# Editing a minibinder against a cyanobacterial HNH endonuclease

Target, an HNH endonuclease from Cyanobacteriota (possibly one domain of it): MPMNRKLYPPNWEAIALQIKEAANWTCQNCGRPCRKPKVAWFDFVQWLLDQGKTGWYDDTSDYISCDETGEWGYKKRPHRFTLTVAHLNHQPEDCRPENLKALCFPCHARYDTSQMKLKKRLKAERLGQMSLL

Starting binder: QKKKKKKIKRLILYIPPGMSLEEFRRRVLQGMRALNDDDDDDDDEVYFIPVDANGREIDPKEFRRIFESYLRQNQ

Co-folded model of the target and the binder:
Amino acid sequence: MPMNRKLYPPNWEAIALQIKEAANWTCQNCGRPCRKPKVAWFDFVQWLLDQGKTGWYDDTSDYISCDETGEWGYKKRPHRFTLTVAHLNHQPEDCRPENLKALCFPCHARYDTSQMKLKKRLKAERLGQMSLL
Amino acid sequence: QKKKKKKIKRLILYIPPGMSLEEFRRRVLQGMRALNDDDDDDDDEVYFIPVDANGREIDPKEFRRIFESYLRQNQ
């Protein structure tokens, strides 16, 4: 859940669910299939494999290794497949559908990070700290 | 507050001759289901112990090269 609930309408959870369902539990940026509520992680992973979604199946874990022993394996990454709802203008109170986008956690994080970097650059330019790109 | 500790787990993988990548994925998934709880916040790591048809451990570095070769074939 986003941090400041005072700025969110009291029915935010219902709005978010509607957006996710309208997107058919799929990231609107990268097309990643995402896990519905109450679905166990390994049931979701099994579903990916059963549906022939092997590219997405391969992204359910990170490769790990131990240089000392040569052993290697996997670490599960369930949050990659969590669908969220992003406010495109970053204003939680603006819940118009055109301002809302269903994004998987990785796409949502990248979107927020890019906006933060731009905001810092524009502030620095106003203060004369760096060149305008 | 209690913090979850990282657990190191090991999965024994029986590697028959000529195992396909599809079969490998199924065996790994079956093992991962057996070794892990469904807590999304677990920081657990699972390392593989590959075992050949005679029950002998396969050198992990040799198995790693085989697996990485499989990945390249699927690109």

All structures and outcomes here are model predictions, untested by experiment.

## M32→Q/E45→K/F63→L

Problem: In the starting binder, M32 on the first helix rests on target F42, E45 on the second strand on target I64, and F63 on the second helix on target W72. What is the predicted binding consequence of this mutant?

Solution: Decline, and a large one. No reliable pose emerges, though weakened packing on the target's aromatic rings is a plausible cause. The starting binder remains the best design so far, and each mutant builds on whichever design holds that place.

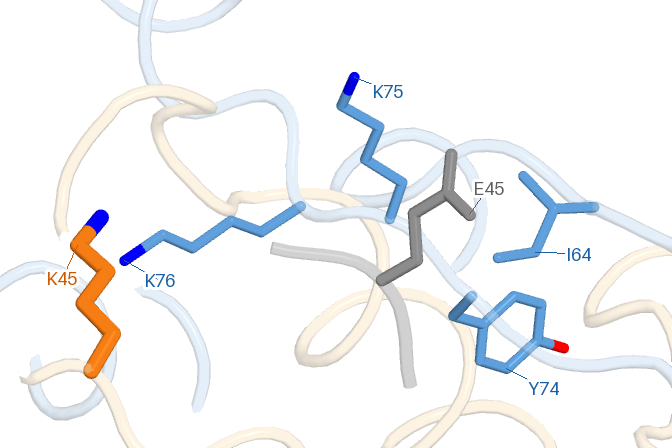
E45→K laid onto the earlier pose near target I64, Y74, K75 and K76, with the old side chain gray, the new one orange and target residues blue. In every panel, a dashed line is a polar contact in that particular model; the description keeps to bonds found in a majority of the models.

## D43→E/Y47→F

Problem: Binder loop residue D43 forms a salt bridge with target K75, and strand residue Y47 lies against target I64, S65, E71 and W72. Is predicted binding worse or better?

Solution: Better, and both edits carry forward. E43 keeps the bridge and also packs against K75, F47 keeps the tyrosine's partners, and binder P60 reaches target G70. Shedding a hydroxyl may suit this partly nonpolar patch, but neither edit is isolated.

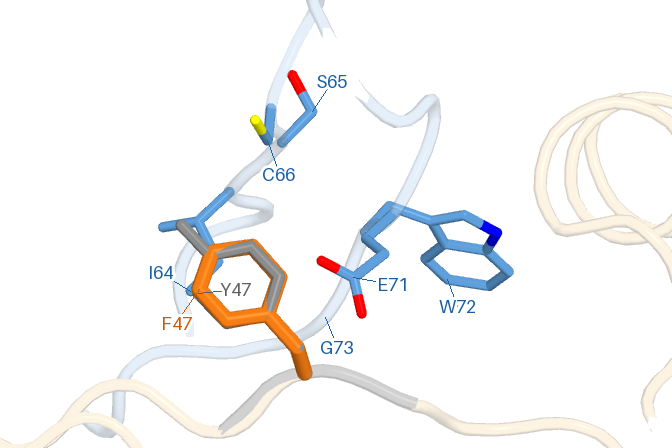
Y47→F beside target I64, S65, C66, E71, W72 and G73.

## R10→A/D37→N

Problem: R10, on the binder's first strand, pairs with target E71, and loop residue D37 makes a backbone hydrogen bond with target K76. Is a gain, a loss or no change expected?

Solution: A loss, so the edits are dropped. A10 loses the pairing, while N37 keeps its bond. Binder D42 also loses a salt bridge to K76, so a less acidic, rearranged loop may be responsible.

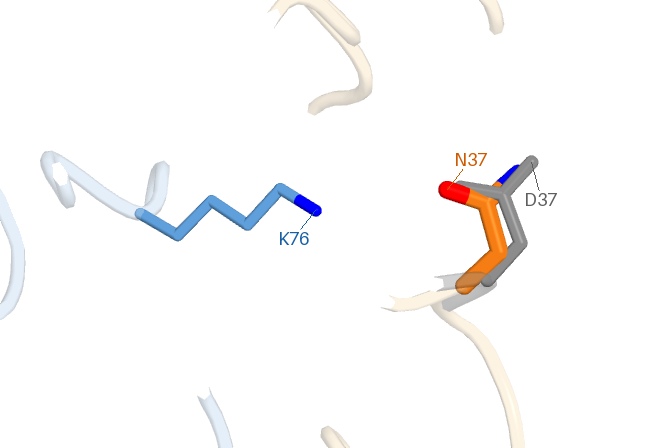
D37→N beside target K76.

## R26→A/D38→S/D40→R

Problem: Binder helix residue R26 touches target L49 and pairs with D50. In the loop, D38 grazes target A40 and W41, while D40 pairs with target R35 and rests on P78. Might this mutant be expected to bind more poorly?

Solution: Yes, much more poorly, and it is discarded. A26 and R40 make no lasting contact, and S38 bonds to target K76 in place of binder D37 and D39. Target R35 probably repels the new arginine.

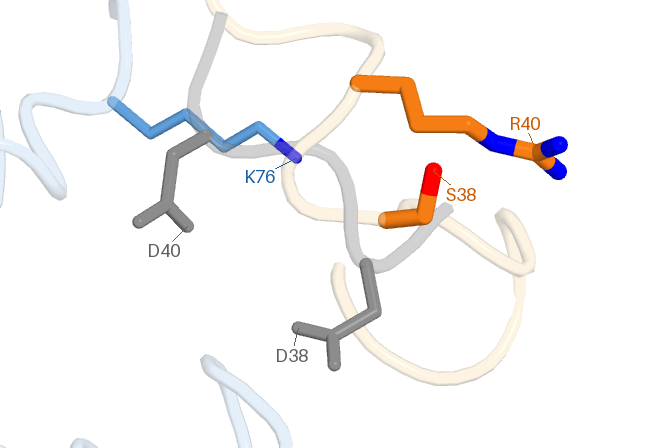
D40→R and D38→S near target K76, with the old binder laid onto the new pose.

## R25→V/D42→P/Q73→M

Problem: Binder helix residue R25 lies along target L49, T54 and Y57, makes a backbone hydrogen bond with Y57 and pairs with D58. Loop residue D42 pairs with target K76; Q73, on the second helix, has no steady partner. Is this a predicted upgrade?

Solution: No, a steep downgrade, and it is dropped. V25 and M73 have no lasting partners, and P42 meets target H79. Valine likely lacks both the reach and the charge that position 25 needs.

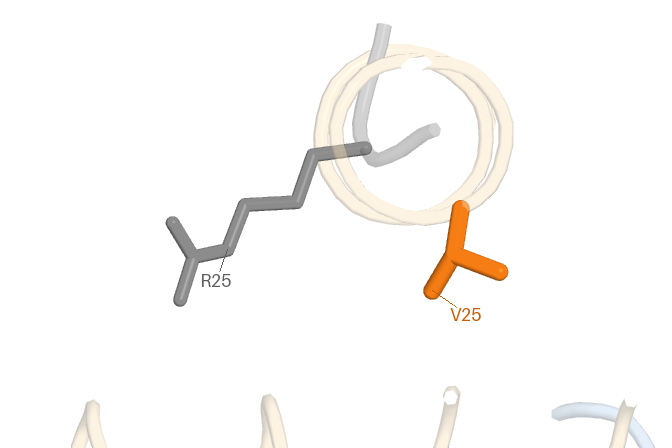
R25→V, with the old binder laid onto the new pose.

## R33→E/D38→V/F63→Y

Problem: Binder helix residue R33 packs on target F42, bonds to its backbone and pairs with target D43. Binder D38 brushes target A40 and W41, and F63 meets target W72. Is the predicted verdict tighter, looser or the same?

Solution: Much looser, so nothing is kept. V38 and Y63 retain their partners, but E33 keeps only the packing. An acid facing target D43 probably turns attraction into repulsion.

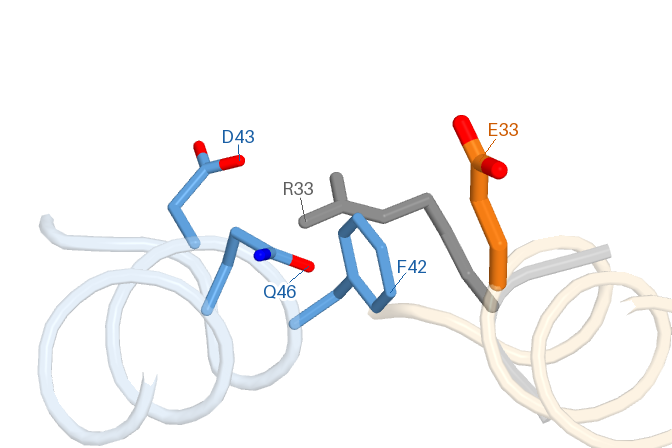
R33→E beside target F42, D43 and Q46.

## D40→Y/F63→Y/R64→F

Problem: Binder D40 engages target R35 and P78. On the second helix, F63 touches target W72, while R64 packs on target Y63 and W72 and hydrogen-bonds to Y63. What verdict describes the predicted effect?

Solution: Decline, a severe one, and the mutant is set aside. Y40 loses its partners, while both new helix rings still pack. The lost salt bridge and hydrogen bond suggest that rings cannot replace these polar contacts.

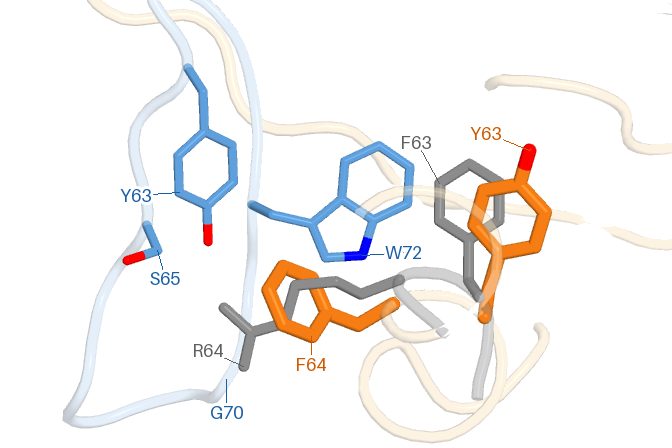
R64→F and F63→Y beside target Y63, S65, G70 and W72.

## R10→Y/D38→E/E45→I

Problem: Binder R10 pairs with target E71, D38 skims target A40 and W41, and E45 lies on target I64 and K75. Is modelled binding worse or better?

Solution: Far worse, and the edits are dropped. All the new side chains make only glancing contact, and binder D37 loses its bond to target K76. The longer E38 may unsettle the loop, though the contacts single out no cause.

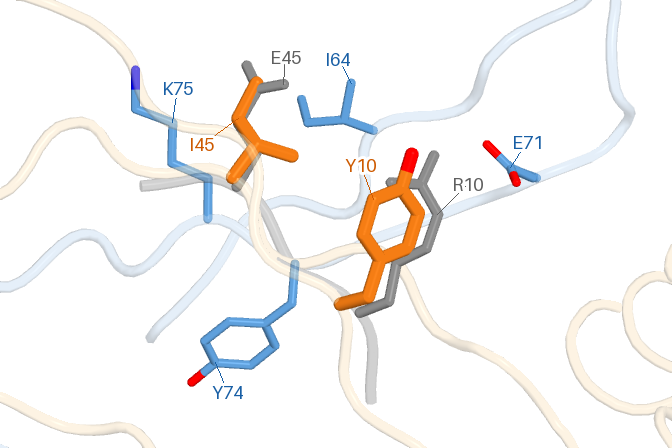
E45→I and R10→Y beside target I64, E71, Y74 and K75.

## R33→G/E45→D/R64→Q

Problem: Binder R33 holds target F42 and D43, E45 touches target I64 and K75, and R64 holds target Y63 and W72. Do the predictions give a gain, a loss or no change?

Solution: A large loss, so nothing carries forward. The pose shifts, and G33 and Q64 barely reach the target. D45 gains a salt bridge to K75, apparently too little to offset losing the arginines.

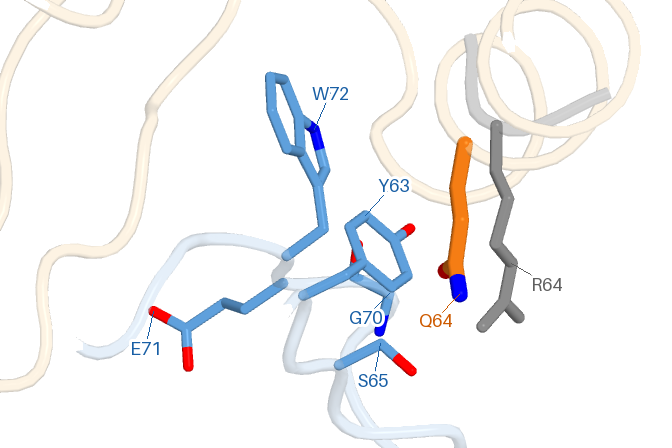
R64→Q beside target Y63, S65, G70, E71 and W72.

## D40→N/F48→L

Problem: Binder D40 contacts target R35 and P78. Strand residue F48 pairs backbones with target W72 and covers W72, G73 and Y74. Might poorer binding be expected?

Solution: Yes, poorer binding is expected, and the mutant is dropped. N40 only grazes target K76, while L48 keeps the strand pairing but leaves G73. Losing an amide-sized acid's pairing with R35 would suggest that charge matters at 40, though leucine may share the blame.

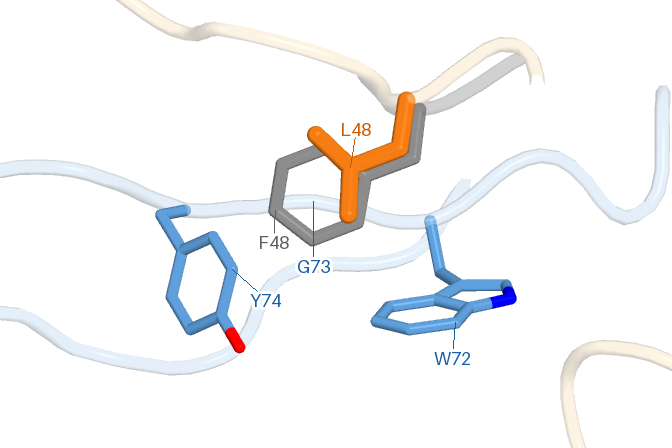
F48→L beside target W72, G73 and Y74.

## E43→Y/R64→Y

Problem: Binder E43 packs and pairs with target K75, and R64 engages target Y63 and W72. Is the mutant an upgrade in the model?

Solution: No, a major downgrade, and it is discarded. The tyrosine at 43 merely brushes target K76, and the one at 64 keeps only W72. Backbone bonds from the binder loop to K76 vanish too. Both sites seem to prefer their charged residues.

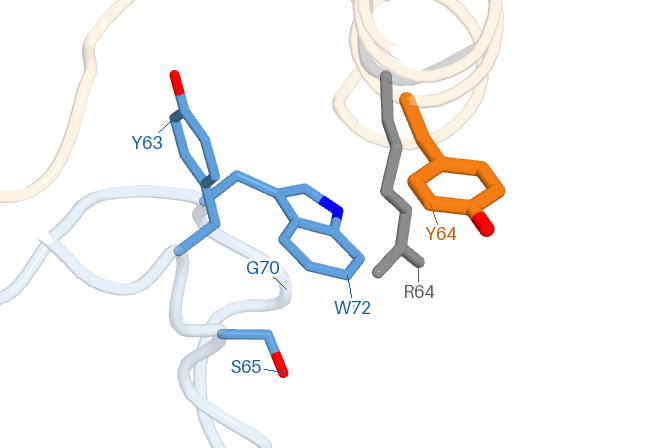
R64→Y beside target Y63, S65, G70 and W72.

## F24→Y/N36→V/F48→M

Problem: Binder F24, on the first helix, touches target W72, and loop residue N36 touches target F42. F48 covers target W72, G73 and Y74. Is binding predicted to be tighter, looser or the same?

Solution: Tighter, and this becomes the best design so far. Y24 hydrogen-bonds to W72 and Y74 and packs on Y74, V36 touches F42 and target K76, and M48 keeps the strand pairing. Binder P50 and P60 now reach W72, and D38 bonds to the F42 backbone. The new hydroxyl and flexible methionine may fit the aromatic patch better, but no edit earns credit alone.

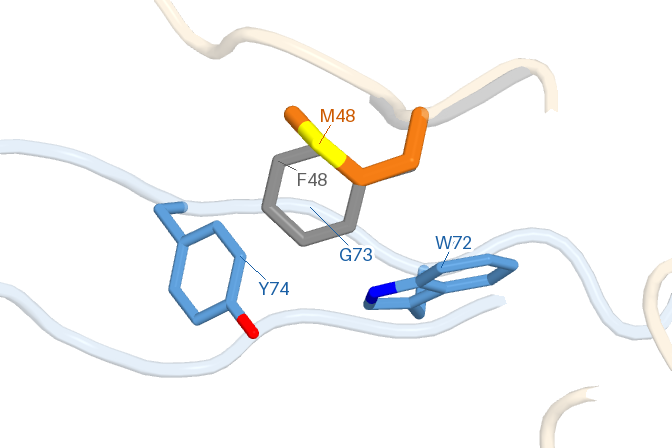
F48→M beside target W72, G73 and Y74.

## R33→E/D38→M

Problem: Binder R33 holds target F42 and D43. D38 now packs on target A40 and W41 and bonds to the backbone of W41 and F42. What is the expected consequence?

Solution: Decline, a large one, so the edits are dropped. E33 sits near the like-charged D43, and M38 packs on F42 and K76 without aspartate's hydrogen bonds. Both changes probably cost more than new salt bridges elsewhere repay.

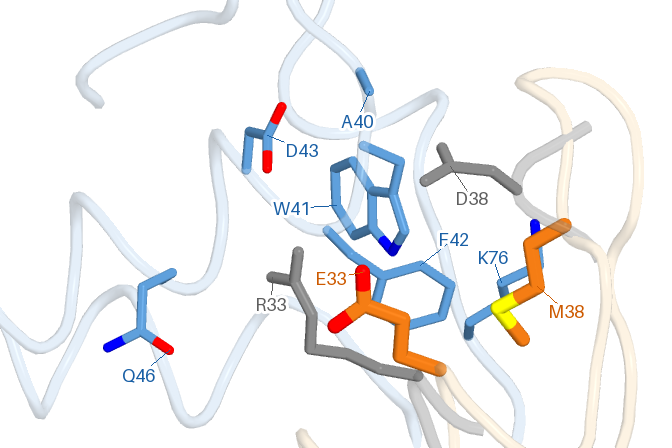
D38→M and R33→E beside target A40, W41, F42, D43, Q46 and K76.

## R26→A/D39→E

Problem: Binder R26 contacts target L49 and D50, and loop residue D39 makes a backbone hydrogen bond with target K76. Is predicted binding worse or better?

Solution: Neither; it is about unchanged, and the best design so far stands. A26 barely reaches L49, and E39 keeps the bond. R26 looks dispensable, which points to the loop edits in the earlier R26→A mutant.

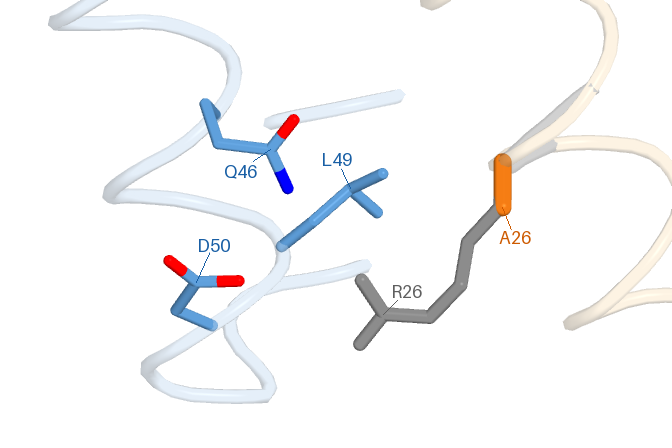
R26→A beside target Q46, L49 and D50.

## E43→W/F47→W/P60→H

Problem: Binder E43 pairs with target K75, F47 lies on target I64, E71 and W72, and P60, on the second helix, touches target G70, E71 and W72. Is a gain, a loss or no change predicted?

Solution: A loss, and nothing is kept. W43 moves to target F42 and K76, W47 adds target S65, and H60 retains only G70. Extra bulk apparently cannot replace the salt bridge and proline's close fit.

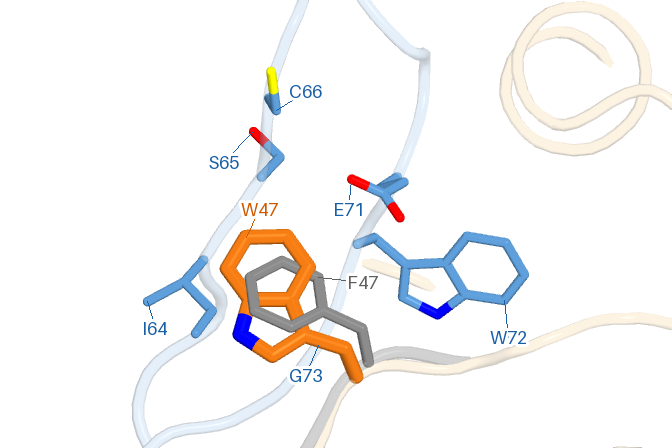
F47→W beside target I64, S65, C66, E71, W72 and G73.

## R25→L/D38→E/F47→M

Problem: Binder R25 spans target L49, T54, Y57 and D58, D38 bonds to the target backbone at W41 and F42, and F47 covers target I64, E71 and W72. Might this mutant be expected to bind more poorly?

Solution: Yes, far more poorly, and it is discarded. The model finds no dependable pose, so contacts cannot explain the result. Earlier mutants altering R25 or D38 also fared badly.

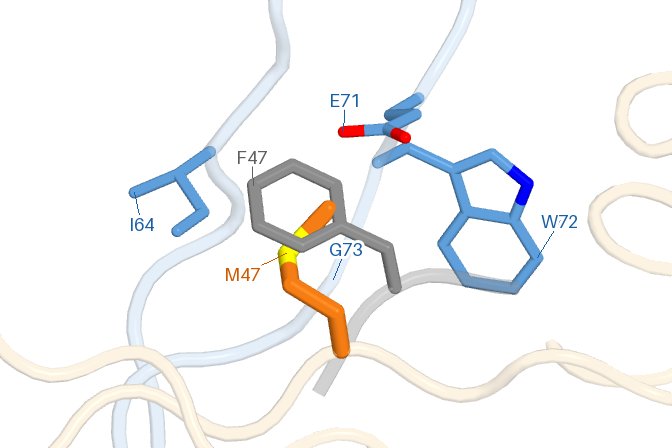
F47→M with target I64, E71, W72 and G73.

## L29→A/D41→Q/E43→D

Problem: Binder helix residue L29 sits among target F42, V45, Q46 and Y57. Loop residue D41 grazes target H79, and E43 pairs with target K75. Is this a predicted upgrade?

Solution: No, more of a sidegrade, and it is not adopted. A29 keeps only Y57, Q41 has no steady partner, and binder D43 preserves the salt bridge. Either acid seems to serve at 43, and leucine's broad contact appears surprisingly expendable.

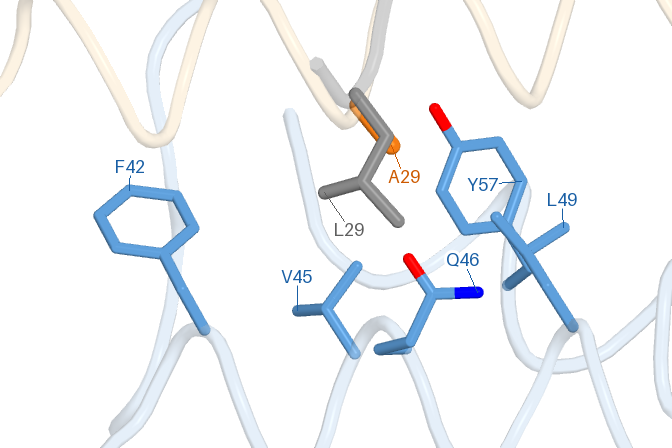
L29→A beside target F42, V45, Q46, L49 and Y57.

## D38→S/F47→E

Problem: Binder D38 contacts target A40, W41 and F42, while F47 rests on target I64, E71 and W72. Is modelled binding tighter, looser or the same?

Solution: Much looser, and the edits are dropped. The binder adopts a different pose in which neither new residue holds the target. Glutamate probably suits neither nonpolar I64 nor acidic E71, and serine may fail to anchor the loop.

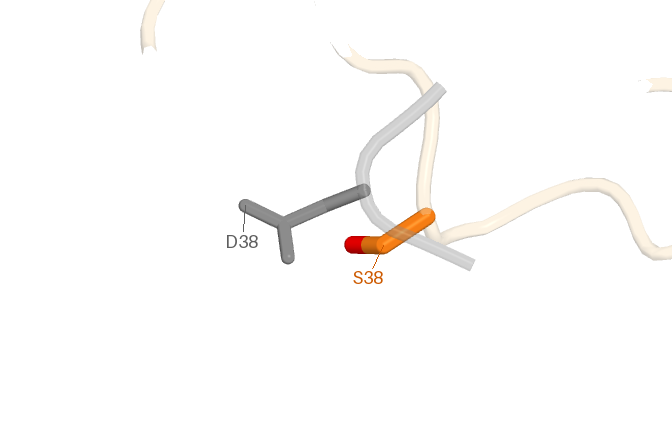
D38→S, with the old binder laid onto the new pose.

## R10→L/R26→E/E45→I

Problem: Binder R10 pairs with target E71, R26 contacts target L49 and D50, and E45 lies on target I64 and K75. What verdict describes the predicted change?

Solution: None, near enough, so the edits are not adopted. L10 loses contact, E26 hydrogen-bonds to target Q46, and I45 keeps glutamate's partners. These positions seem tolerant, casting suspicion on D37→N and D38→E in the earlier R10 mutants.

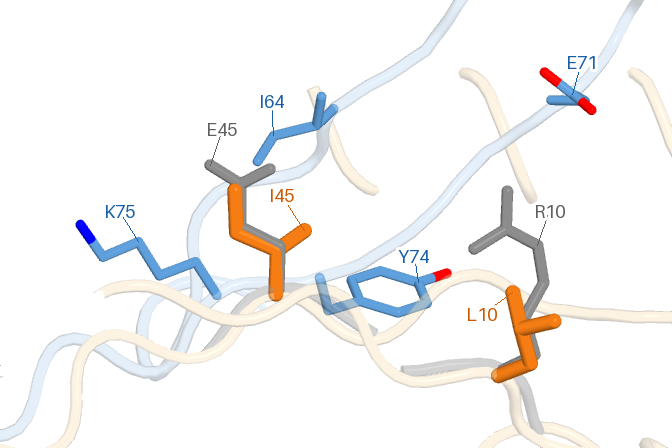
E45→I and R10→L beside target I64, E71, Y74 and K75.

## What this target wants

The best design overall carries F24→Y/N36→V/D43→E/Y47→F/F48→M. It has a confidently modelled interface and is predicted to bind far better than the start.

Final binder: QKKKKKKIKRLILYIPPGMSLEEYRRRVLQGMRALVDDDDDDEDEVFMIPVDANGREIDPKEFRRIFESYLRQNQ

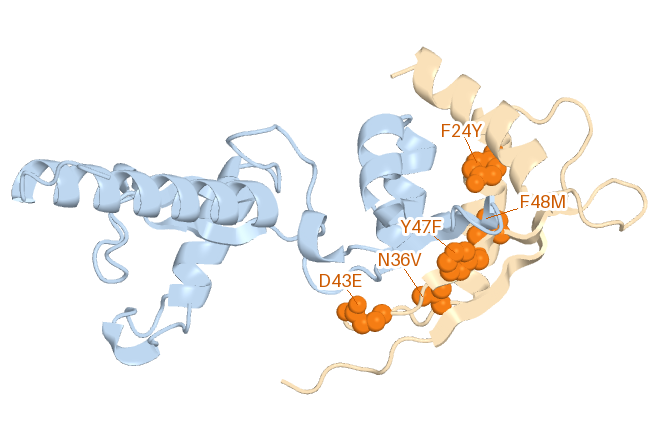
The whole final complex, with the target pale blue, the binder pale orange and side chains that differ from the start as orange spheres.

Because edits came in groups, individual preferences are inferences. The predictions favor a binder strand that pairs with target W72 and Y74 through V46 and M48, with phenylalanine at 47 over target I64. Binder Y24, P60 and F63 surround the same aromatic patch, and V36 adds nonpolar contact with target F42.

They also favor arginine at binder positions 25, 33 and 64, combining long-range reach and packing with polar bonds to target D58, D43 and Y63, respectively. The loop does best with aspartate at 38 for the target backbone, aspartate at 40 for target R35, and either acid at 43 for target K75.

Binder positions 10, 26, 29, 39, 41 and 45 tolerate at least some change. The edits to avoid are charge reversals at 33 or 40, replacements for R25, D38 or R64, aromatic rings at 43, and an acid at 47.